Redesigning a minibinder for a Crp/Fnr family regulator

The starting design is a 70-residue minibinder that lays a short strand and two helices against a Crp/Fnr family transcriptional regulator from Sphingomonadaceae, possibly a single domain of that protein.

Target: MVGKLGAMIDLARHLTRVSQRHILNADEIAAIRALPDEVRIFPPRSTVIREGEVIDRSTLLLSGFMCRAKQLPNGKRHMAELHVSGDFIDLHSYTLKRLDHDIETLNSCQLAFVPHHRLQAMFEAFPRLARIYWFHTSLDAANHRHWVTSIAQAPALERIATLFCEMALRLEIVGLTREGSFDFPLTQTDLGDCLGLTPVHVNRILKTLRGRELAVFRNGRVDILDQAGLRDLAQFDPAYLYLEPEPL

Starting design: QKAYVELSYAEYRKLTDLFEKVLAEFAKKNGITDKQIDEAFNAFVRFVAKHPDKVTEKAILKLFEEVAKN

The two are predicted to dock like this:
């Protein structure tokens, strides 16, 4: 009970996520816990990082949901990635210094801010942590490739089913699911922006999932009614999430 | 016009340590479900966002008491 809460409040969700694949020693854990210098609490729908902004700090998501958003010339928006609690949102800003996209909150979010000079010092002192966080940016790239493939090739029903399967796994890892249910504070427009679908089409797909008793998305929550059935529909293979332990 | 609340990380940790202390005491005495813990934490975050200077052990206990009634 209390241990579960510790994962909610501090960097423990991030450490749980990293520990899913890697084994960290006590000095490495202490080094990670020493990274943040500030916490900010943002309201929903805030732009935390604007495309093109010079960045000298990266952000860890302590609680809430965020996205990488690209504003398009036609007035539409693409949401290239969803972030859940425990994610290091923009670790890639450490090397890039400017992003080609916005980072936005979807609900109220707590963010820990990590100065890039602290990341640099940690990586110099702990070269294995540099390799672990390199893995995390590679994982990020693998997730993007999977989403690109899904959007380009999969039917709409499979795209939404895949997203729900992915989110269920990612949220389970950090202790944010209860009996196949999780908070998911997206709108149907947001789902469309993630998956290249109109809100009308999203609504139709959600009715189909509900009618087949596979999943219900209502009032900012997803209830997975039949996990095996939903995974089968999506042809879901979680290999792209690289969750099996393979120590560096 | 973006209104966010800033805390040093040290201040944030003190407030969250206090929340954990009250939770442990409340759970031992009264029992508490995971759902109630989630609800209490969400209320705590909202309280910190509005009144970071008013976060006390008593205020946190009141949050748990309200969650346990519902």
């Amino acid at each position: 009970m209390v241990g579960k809460l510790g994962a909610m409040i501090d960097l423990a969700r991030h450490l749980t996520r990293v520990s899913q694949r890697h084994i960290l020693n006590a000095d490495e854990i202490a080094a990670i816990r020493a990274l943040p210098d500030e916490v900010r609490i943002f309201p929903p729908r805030s732009t935390v990082i604007r495309e093109g902004e010079v960045i000298d700090r990266s952000t860890l998501l302590l609680s809430g949901f965020m996205c990488r958003a690209k504003q398009l010339p036609n007035g539409k928006r693409h949401m290239a990635e969803l972030h859940v609690s425990g994610d290091f949102i923009d670790l890639h800003s450490y090397t890039l210094k400017r992003l080609d996209h916005d980072i936005e909150t979807l609900n109220s979010c707590q963010l820990a801010f990590v100065p890039h000079h602290r990341l640099q010092a940690m990586f110099e002192a702990f070269p294995r942590l540099a390799r672990i966080y390199w893995f995390h940016t590679s994982l990020d790239a693998a997730n993007h490739r999977h989403w690109v493939t899904s959007i380009a090739q999969a039917p709409a029903l499979e795209r939404i089913a895949t997203l729900f399967c992915e989110m269920a796994l990612r949220l389970e890892i950090v202790g944010l699911t209860r009996e196949g249910s999780f908070d998911f504070p997206l709108t149907q427009t947001d789902l469309g922006d993630c998956l290249g679908l109109t809100p009308v089409h999203v609504n139709r797909i959600l009715k189909t999932l509900r009618g087949r008793e596979l999943a219900v998305f209502r009032n900012g929550r997803v209830d997975i009614l039949d996990q095996a059935g939903l995974r089968d529909l999506a042809q879901f293979d979680p290999a792209y999430l690289y969750l099996e332990p393979e120590p560096l | 016009q973006k209104a966010y609340v800033e805390l040093s990380y040290a201040e944030y940790r003190k407030l969250t340590d206090l929340f954990e202390k009250v939770l442990a005491e409340f759970a031992k005495k009264n029992g508490i479900t995971d759902k109630q813990i989630d609800e209490a934490f969400n209320a705590f975050v909202r309280f910190v966002a509005k009144h970071p200077d008013k976060v006390t052990e008593k205020a946190i206990l009141k949050l748990f008491e309200e969650v346990a009634k519902n």

The binder's strand pairs with a target strand, forming backbone hydrogen bonds to target Val39 and Ile41. Its helices cover the target's N-terminal stretch, including Leu5, Met8 and Ile9, and reach across to target Leu62 and Gln110. All structures and effects described here are computed, and none has been measured in a laboratory.

1. Problem: Binder Glu6, on the strand, rests against target Glu38 and Arg40. What does serine in place of Glu6 do? Solution: Computed binding goes up. Ser6 hydrogen-bonds to target Glu38, and the gain probably comes from exchanging a repulsion between two acids for a favorable polar contact. Ser6 enters the working design, on which the next substitution is made.

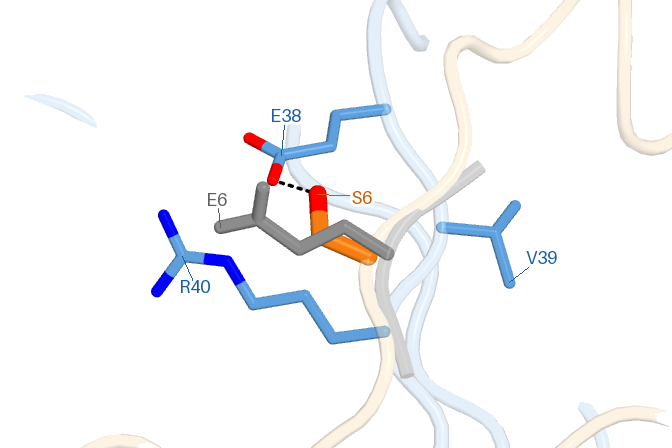
Serine (orange) in place of binder Glu6 (gray), with target Glu38, Val39 and Arg40 (blue). Each close-up shows one of several predicted models, with close polar atoms joined by dashes; the discussion ignores those that don't recur across predictions.

2. Problem: Binder Ser8, also on the strand, only grazes target Asp37 and Glu38. How does asparagine in place of Ser8 fare? Solution: Predicted binding is reduced. Asn8 is just as loosely engaged, while some way off binder Asp34 stops leaning on target Lys4. These contacts offer no clear explanation. Ser8 stays.

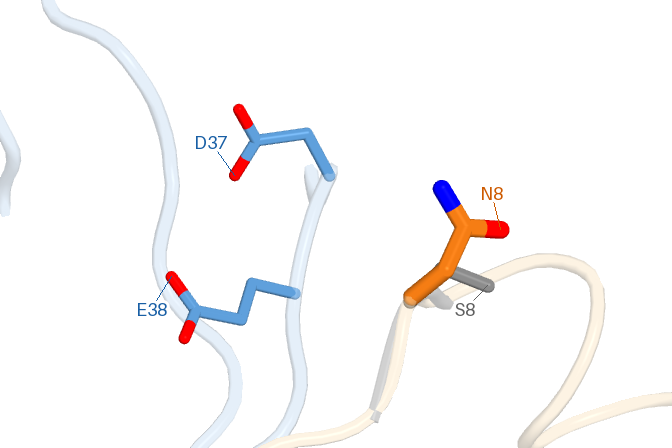
Asparagine in place of binder Ser8, beside target Asp37 and Glu38.

3. Problem: In the binder's second helix, Asp34 lies against target Lys4 and forms a salt bridge with it. What follows from glutamate in place of Asp34? Solution: Predicted binding is essentially unchanged. Glu34 gives up the lysine and merely brushes target Arg178, which suggests that the original salt bridge contributes little. The working design keeps Asp34.

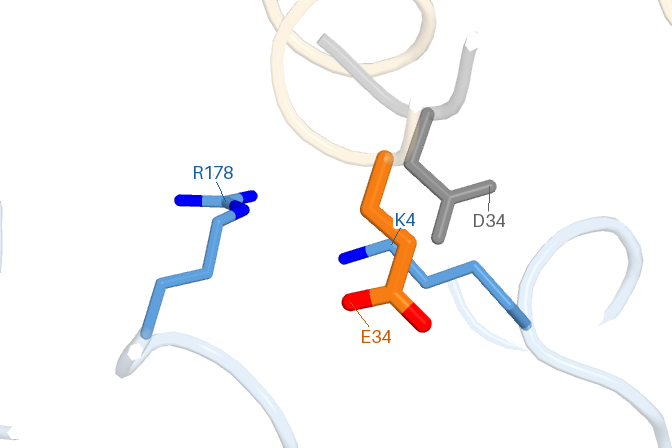
Glutamate in place of binder Asp34, with target Lys4 and Arg178.

4. Problem: Binder Ser6 hydrogen-bonds to target Glu38 across the paired strands. What happens with lysine in place of Ser6? Solution: Computed binding goes down sharply. Lys6 makes a salt bridge with target Glu38 but brings its positive charge close to target Arg40. Contacts at the binder's N-terminus also shift, and binder Asp38 loses its salt bridge to target Arg178. With opposite target charges side by side, either charge at binder position 6 probably meets some repulsion. The small, neutral Ser6 is retained.

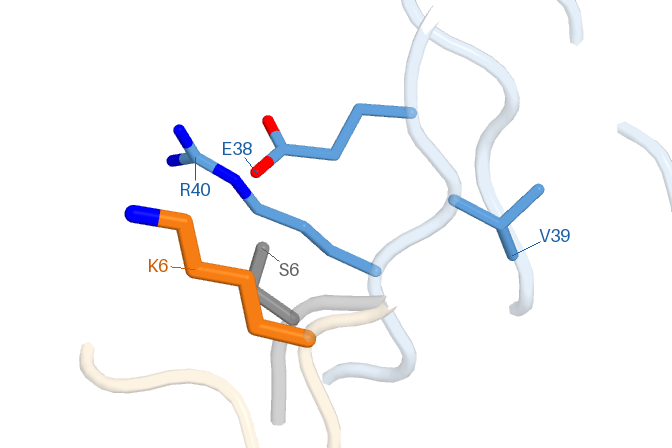
Lysine in place of binder Ser6, facing target Glu38, Val39 and Arg40.

5. Problem: Binder Asp38, in the second helix, forms a salt bridge with target Arg178. What is the effect of leucine in place of Asp38? Solution: The substitution reduces predicted binding. Leu38 gains a nonpolar contact with target Met8 but cannot pair with the arginine, and the new contact apparently fails to repay that loss. Asp38 remains.

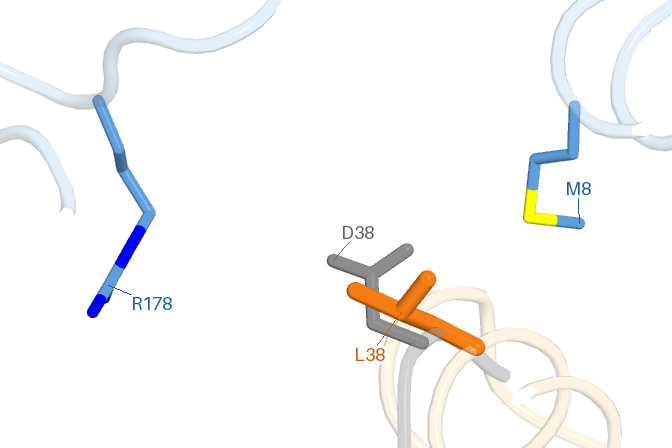
Leucine in place of binder Asp38, with target Met8 and Arg178.

6. Problem: Tyr12, in the binder's first helix, nestles against target Ile9, Val39 and Leu62 and hydrogen-bonds to the backbone of that isoleucine. How does the design respond to arginine in place of Tyr12? Solution: Predicted binding is greatly reduced. The variant cannot be placed reliably on the target, so its contacts are unknown. A flexible, charged side chain is plausibly a poor replacement for a ring among these nonpolar residues. Tyr12 is kept.

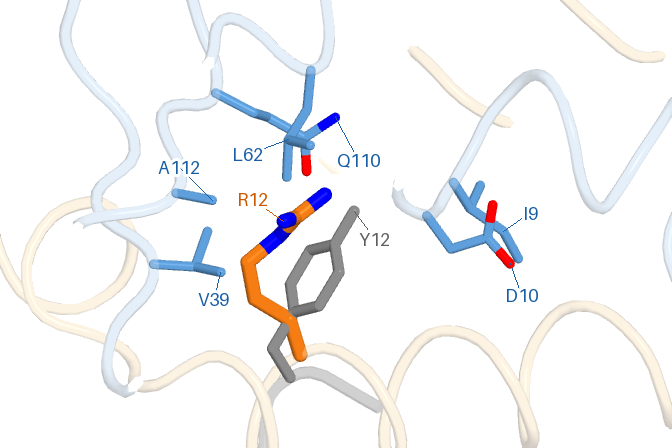
Arginine in place of binder Tyr12, overlaid on the earlier design's pose, near target Ile9, Val39, Leu62 and Gln110.

7. Problem: Binder Val5 takes part in the strand pairing through a backbone hydrogen bond with target Ile41. What comes of phenylalanine in place of Val5? Solution: Computed binding goes down steeply. The modelled arrangement is too uncertain to reveal a cause. Valine's branched side chain favors an extended backbone, so a bulky ring may disturb or crowd the pairing. The working design holds on to Val5.

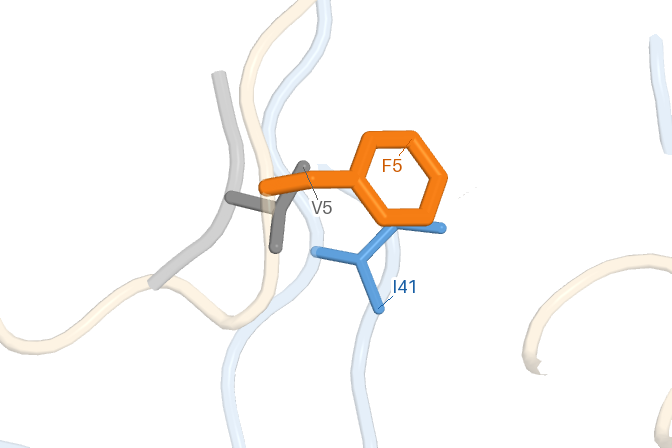
Phenylalanine in place of binder Val5, next to target Ile41.

8. Problem: Binder Tyr4, in the loop before the strand, lies over target Arg40 and Phe42. What does isoleucine in place of Tyr4 bring? Solution: Predicted binding is reduced. Ile4 makes a backbone hydrogen bond with target Ile41 and touches target Ile41, Phe42 and Pro43, while binder Ala3 takes over the tyrosine's former partners. Binder Val5 gains contact with target Ile41 as binder Val45 loses it. The rearranged segment may cover target Arg40 and Phe42 less well than the ring does. Tyr4 stays.

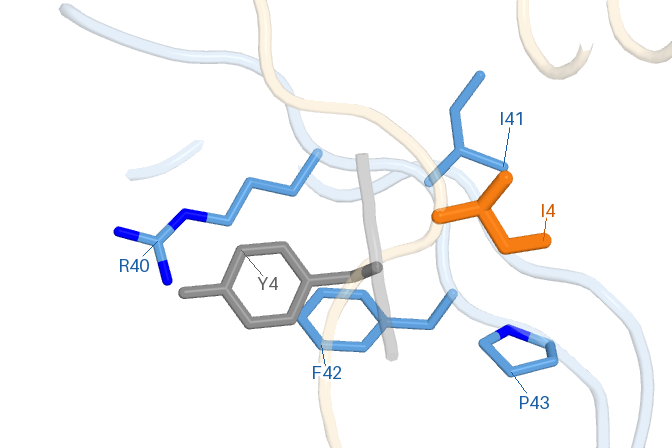
Isoleucine in place of binder Tyr4, with target Arg40, Ile41, Phe42 and Pro43.

9. Problem: Binder Asp34 still pairs with target Lys4 from the second helix. What if the side chain is removed, with glycine in place of Asp34? Solution: Computed binding holds about level. Gly34 loses the salt bridge and has only a glancing contact with target Arg178. As in step 3, this charge pair looks dispensable. The substitution is not carried forward.

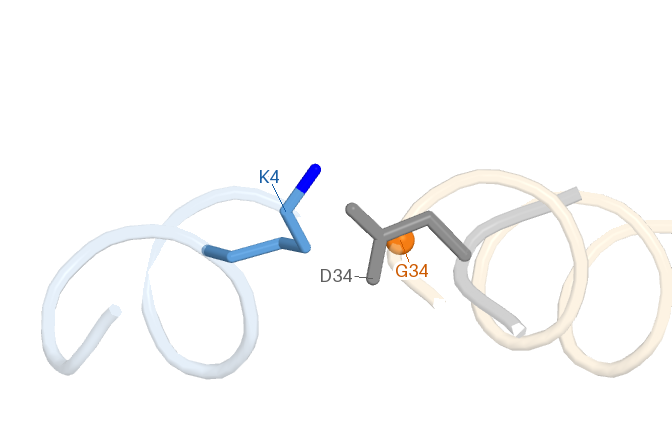
Glycine in place of binder Asp34, near target Lys4.

10. Problem: Binder Asp38, one helical turn along, has its salt bridge to target Arg178. How does glutamate in place of Asp38 compare? Solution: Predicted binding is improved. Binder Glu38 keeps the salt bridge and also reaches target Met8, although target Ile9 loses its hydrogen bond from binder Tyr12 and its contact with binder Glu20. The longer acid seems to offer the packing that leucine finds in step 5 without sacrificing the charge. It joins Ser6 in the working design.

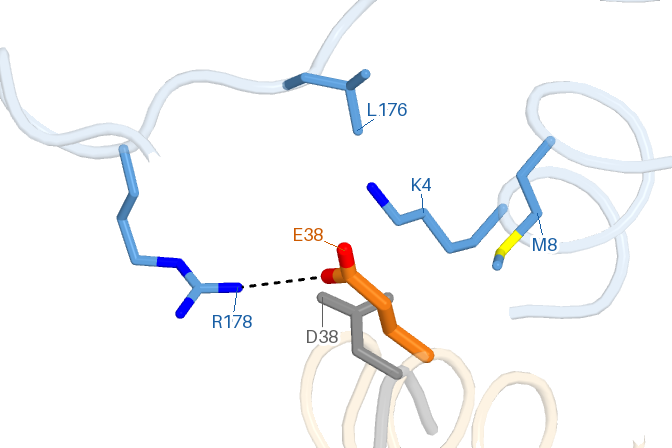
Glutamate in place of binder Asp38, with target Lys4, Met8, Leu176 and Arg178.

11. Problem: From the first helix, binder Tyr12 now contacts target Asp10, Val39 and Leu62 and hydrogen-bonds to target Gln110. What results from methionine in place of Tyr12? Solution: Computed binding goes down by a wide margin. Of those partners, Met12 keeps only Val39. Binder Tyr9 picks up contacts, but binder Asp34 and Glu38 lose their packing against target Lys4 and Met8, respectively. Nonpolar character alone appears insufficient without tyrosine's broad ring and hydroxyl. Tyr12 remains.

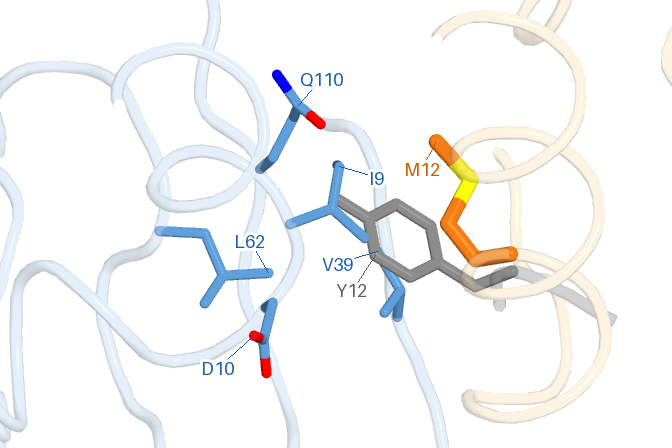
Methionine in place of binder Tyr12, among target Ile9, Asp10, Val39, Leu62 and Gln110.

12. Problem: Binder Thr16, in the first helix, makes only faint contact with target Ile9 and Asp10. What does lysine in place of Thr16 do? Solution: There is a large reduction in predicted binding. Lys16 lies against target Ile9 and forms no salt bridge with target Asp10. A charge beside a nonpolar residue may be costly, though the contacts hardly account for so large an effect. Thr16 is retained.

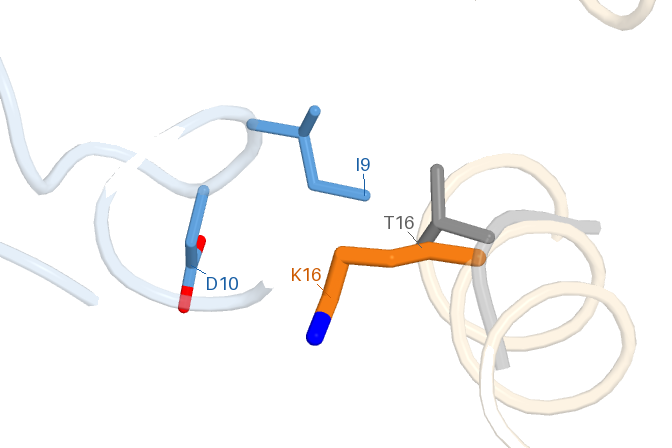
Lysine in place of binder Thr16, beside target Ile9 and Asp10.

13. Problem: Binder Tyr12 still spans target Asp10, Val39 and Leu62, with a hydrogen bond to target Gln110. How does leucine in place of Tyr12 fare? Solution: Predicted binding is severely reduced. No dependable model of the complex emerges. Leucine is shorter and has no hydroxyl, so it presumably cannot span the site, and like arginine and methionine it lacks an aromatic ring. The working design keeps Tyr12.

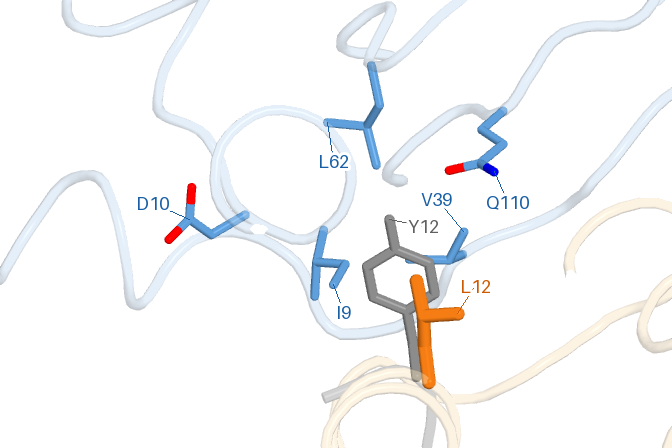
Leucine in place of binder Tyr12, with target Ile9, Asp10, Val39, Leu62 and Gln110.

14. Problem: Phe19, in the binder's first helix, sits against target Leu5. What happens with tryptophan in place of Phe19? Solution: Computed binding goes down a long way. Trp19 touches target Leu5 and Ile9, and binder Tyr12 and Glu20 regain their links to that isoleucine, but binder Glu38 ends up near the like charge of target Asp183. The larger ring may nudge the helices into a less favorable position despite the added contacts. Phe19 stays.

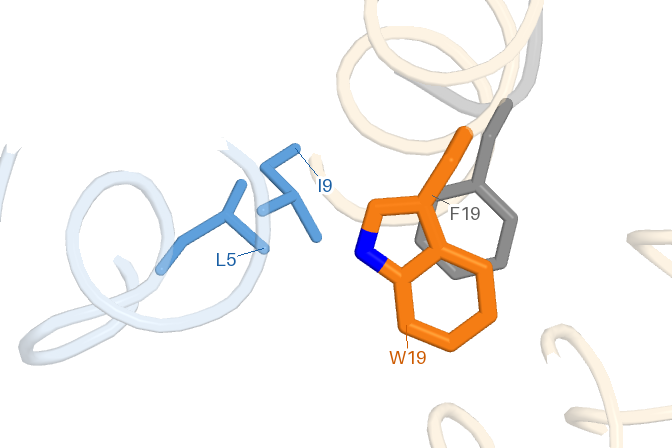
Tryptophan in place of binder Phe19, next to target Leu5 and Ile9.

15. Problem: In the binder's opening loop, Tyr4 covers target Arg40 and Phe42. What is the effect of arginine in place of Tyr4? Solution: Predicted binding is reduced. Arg4 leaves both partners, touching target Pro43 and making a backbone hydrogen bond with target Ile41. Isoleucine gains the same bond in step 8 and also fares worse, which suggests that the ring's contacts are worth more. Tyr4 is kept.

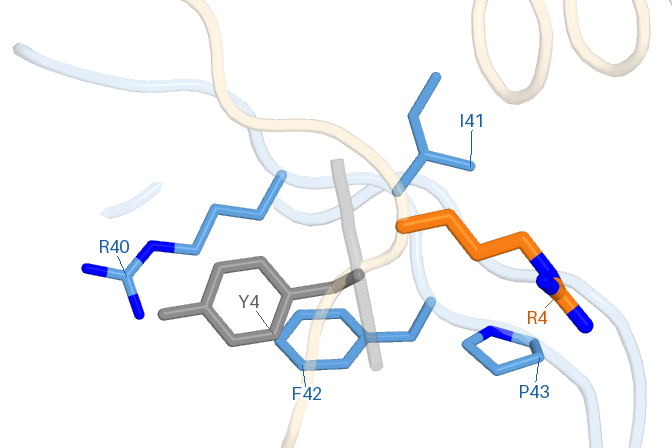
Arginine in place of binder Tyr4, with target Arg40, Ile41, Phe42 and Pro43.

16. Problem: Binder Phe41, in the second helix, presses against target Met8 and Ile9. What comes of tyrosine in place of Phe41? Solution: Computed binding goes up. Tyr41 preserves those contacts and takes over the hydrogen bond to target Gln110 from binder Tyr12. In turn, Tyr12 bonds to the backbone of target Asp10, and binder Tyr9 also touches and hydrogen-bonds to that aspartate. The added hydroxyl probably extends the polar network while leaving the ring's fit intact. Tyr41 is adopted.

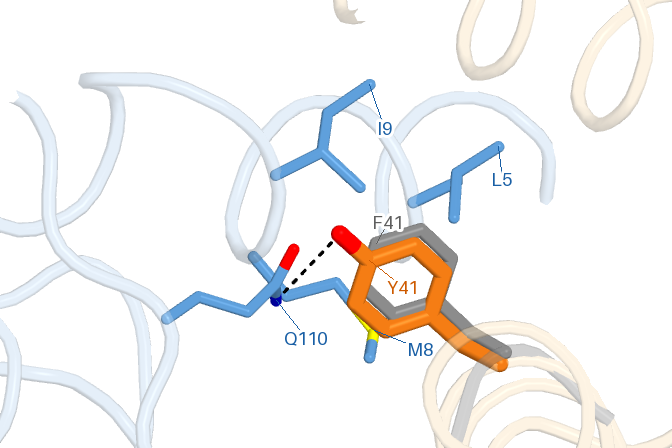
Tyrosine in place of binder Phe41, with target Leu5, Met8, Ile9 and Gln110.

The best design overall has serine in place of Glu6, glutamate in place of Asp38 and tyrosine in place of Phe41. Its predicted binding is greatly improved over the starting design, and its interface is modelled with confidence.

Final design: QKAYVSLSYAEYRKLTDLFEKVLAEFAKKNGITDKQIEEAYNAFVRFVAKHPDKVTEKAILKLFEEVAKN

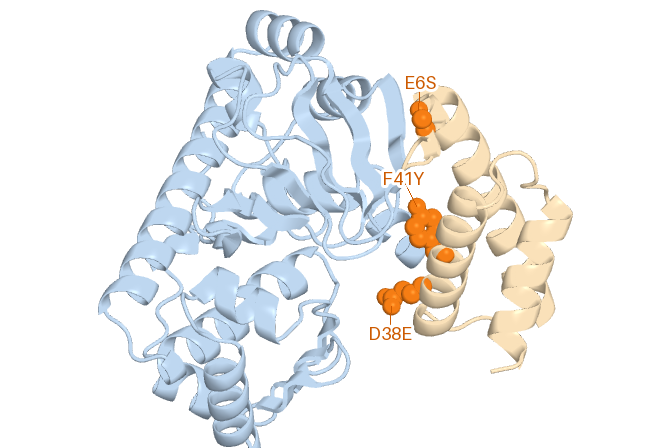
The final complex, with the target pale blue, the binder pale orange, and binder Ser6, Glu38 and Tyr41 as orange spheres.

Against this target, the predictions favor a binder that pairs its backbone with target Ile41, Val39 and Asp37, here through binder Val5, Leu7 and Tyr9. Along that edge they prefer an aromatic ring at binder position 4, valine at 5, serine at 8, and a small, neutral hydrogen-bonding side chain at 6, where the target presents both an acid and a base.

On the binder's helices, they favor tyrosine at 12 against target Val39 and Leu62, phenylalanine at 19 against target Leu5, and tyrosine at 41 to cover target Met8 and Ile9 while bonding to target Gln110. Binder position 38 does best with an acid long enough to reach both target Met8 and Arg178, whereas position 34 tolerates glutamate or glycine.

The predictions argue most strongly against replacing binder Tyr12, adding bulk at 5 or 19, or putting lysine at 6 or 16. Preserving the charge at 38 also appears worthwhile, and an added contact is no guarantee of better predicted binding when it disturbs those already in place.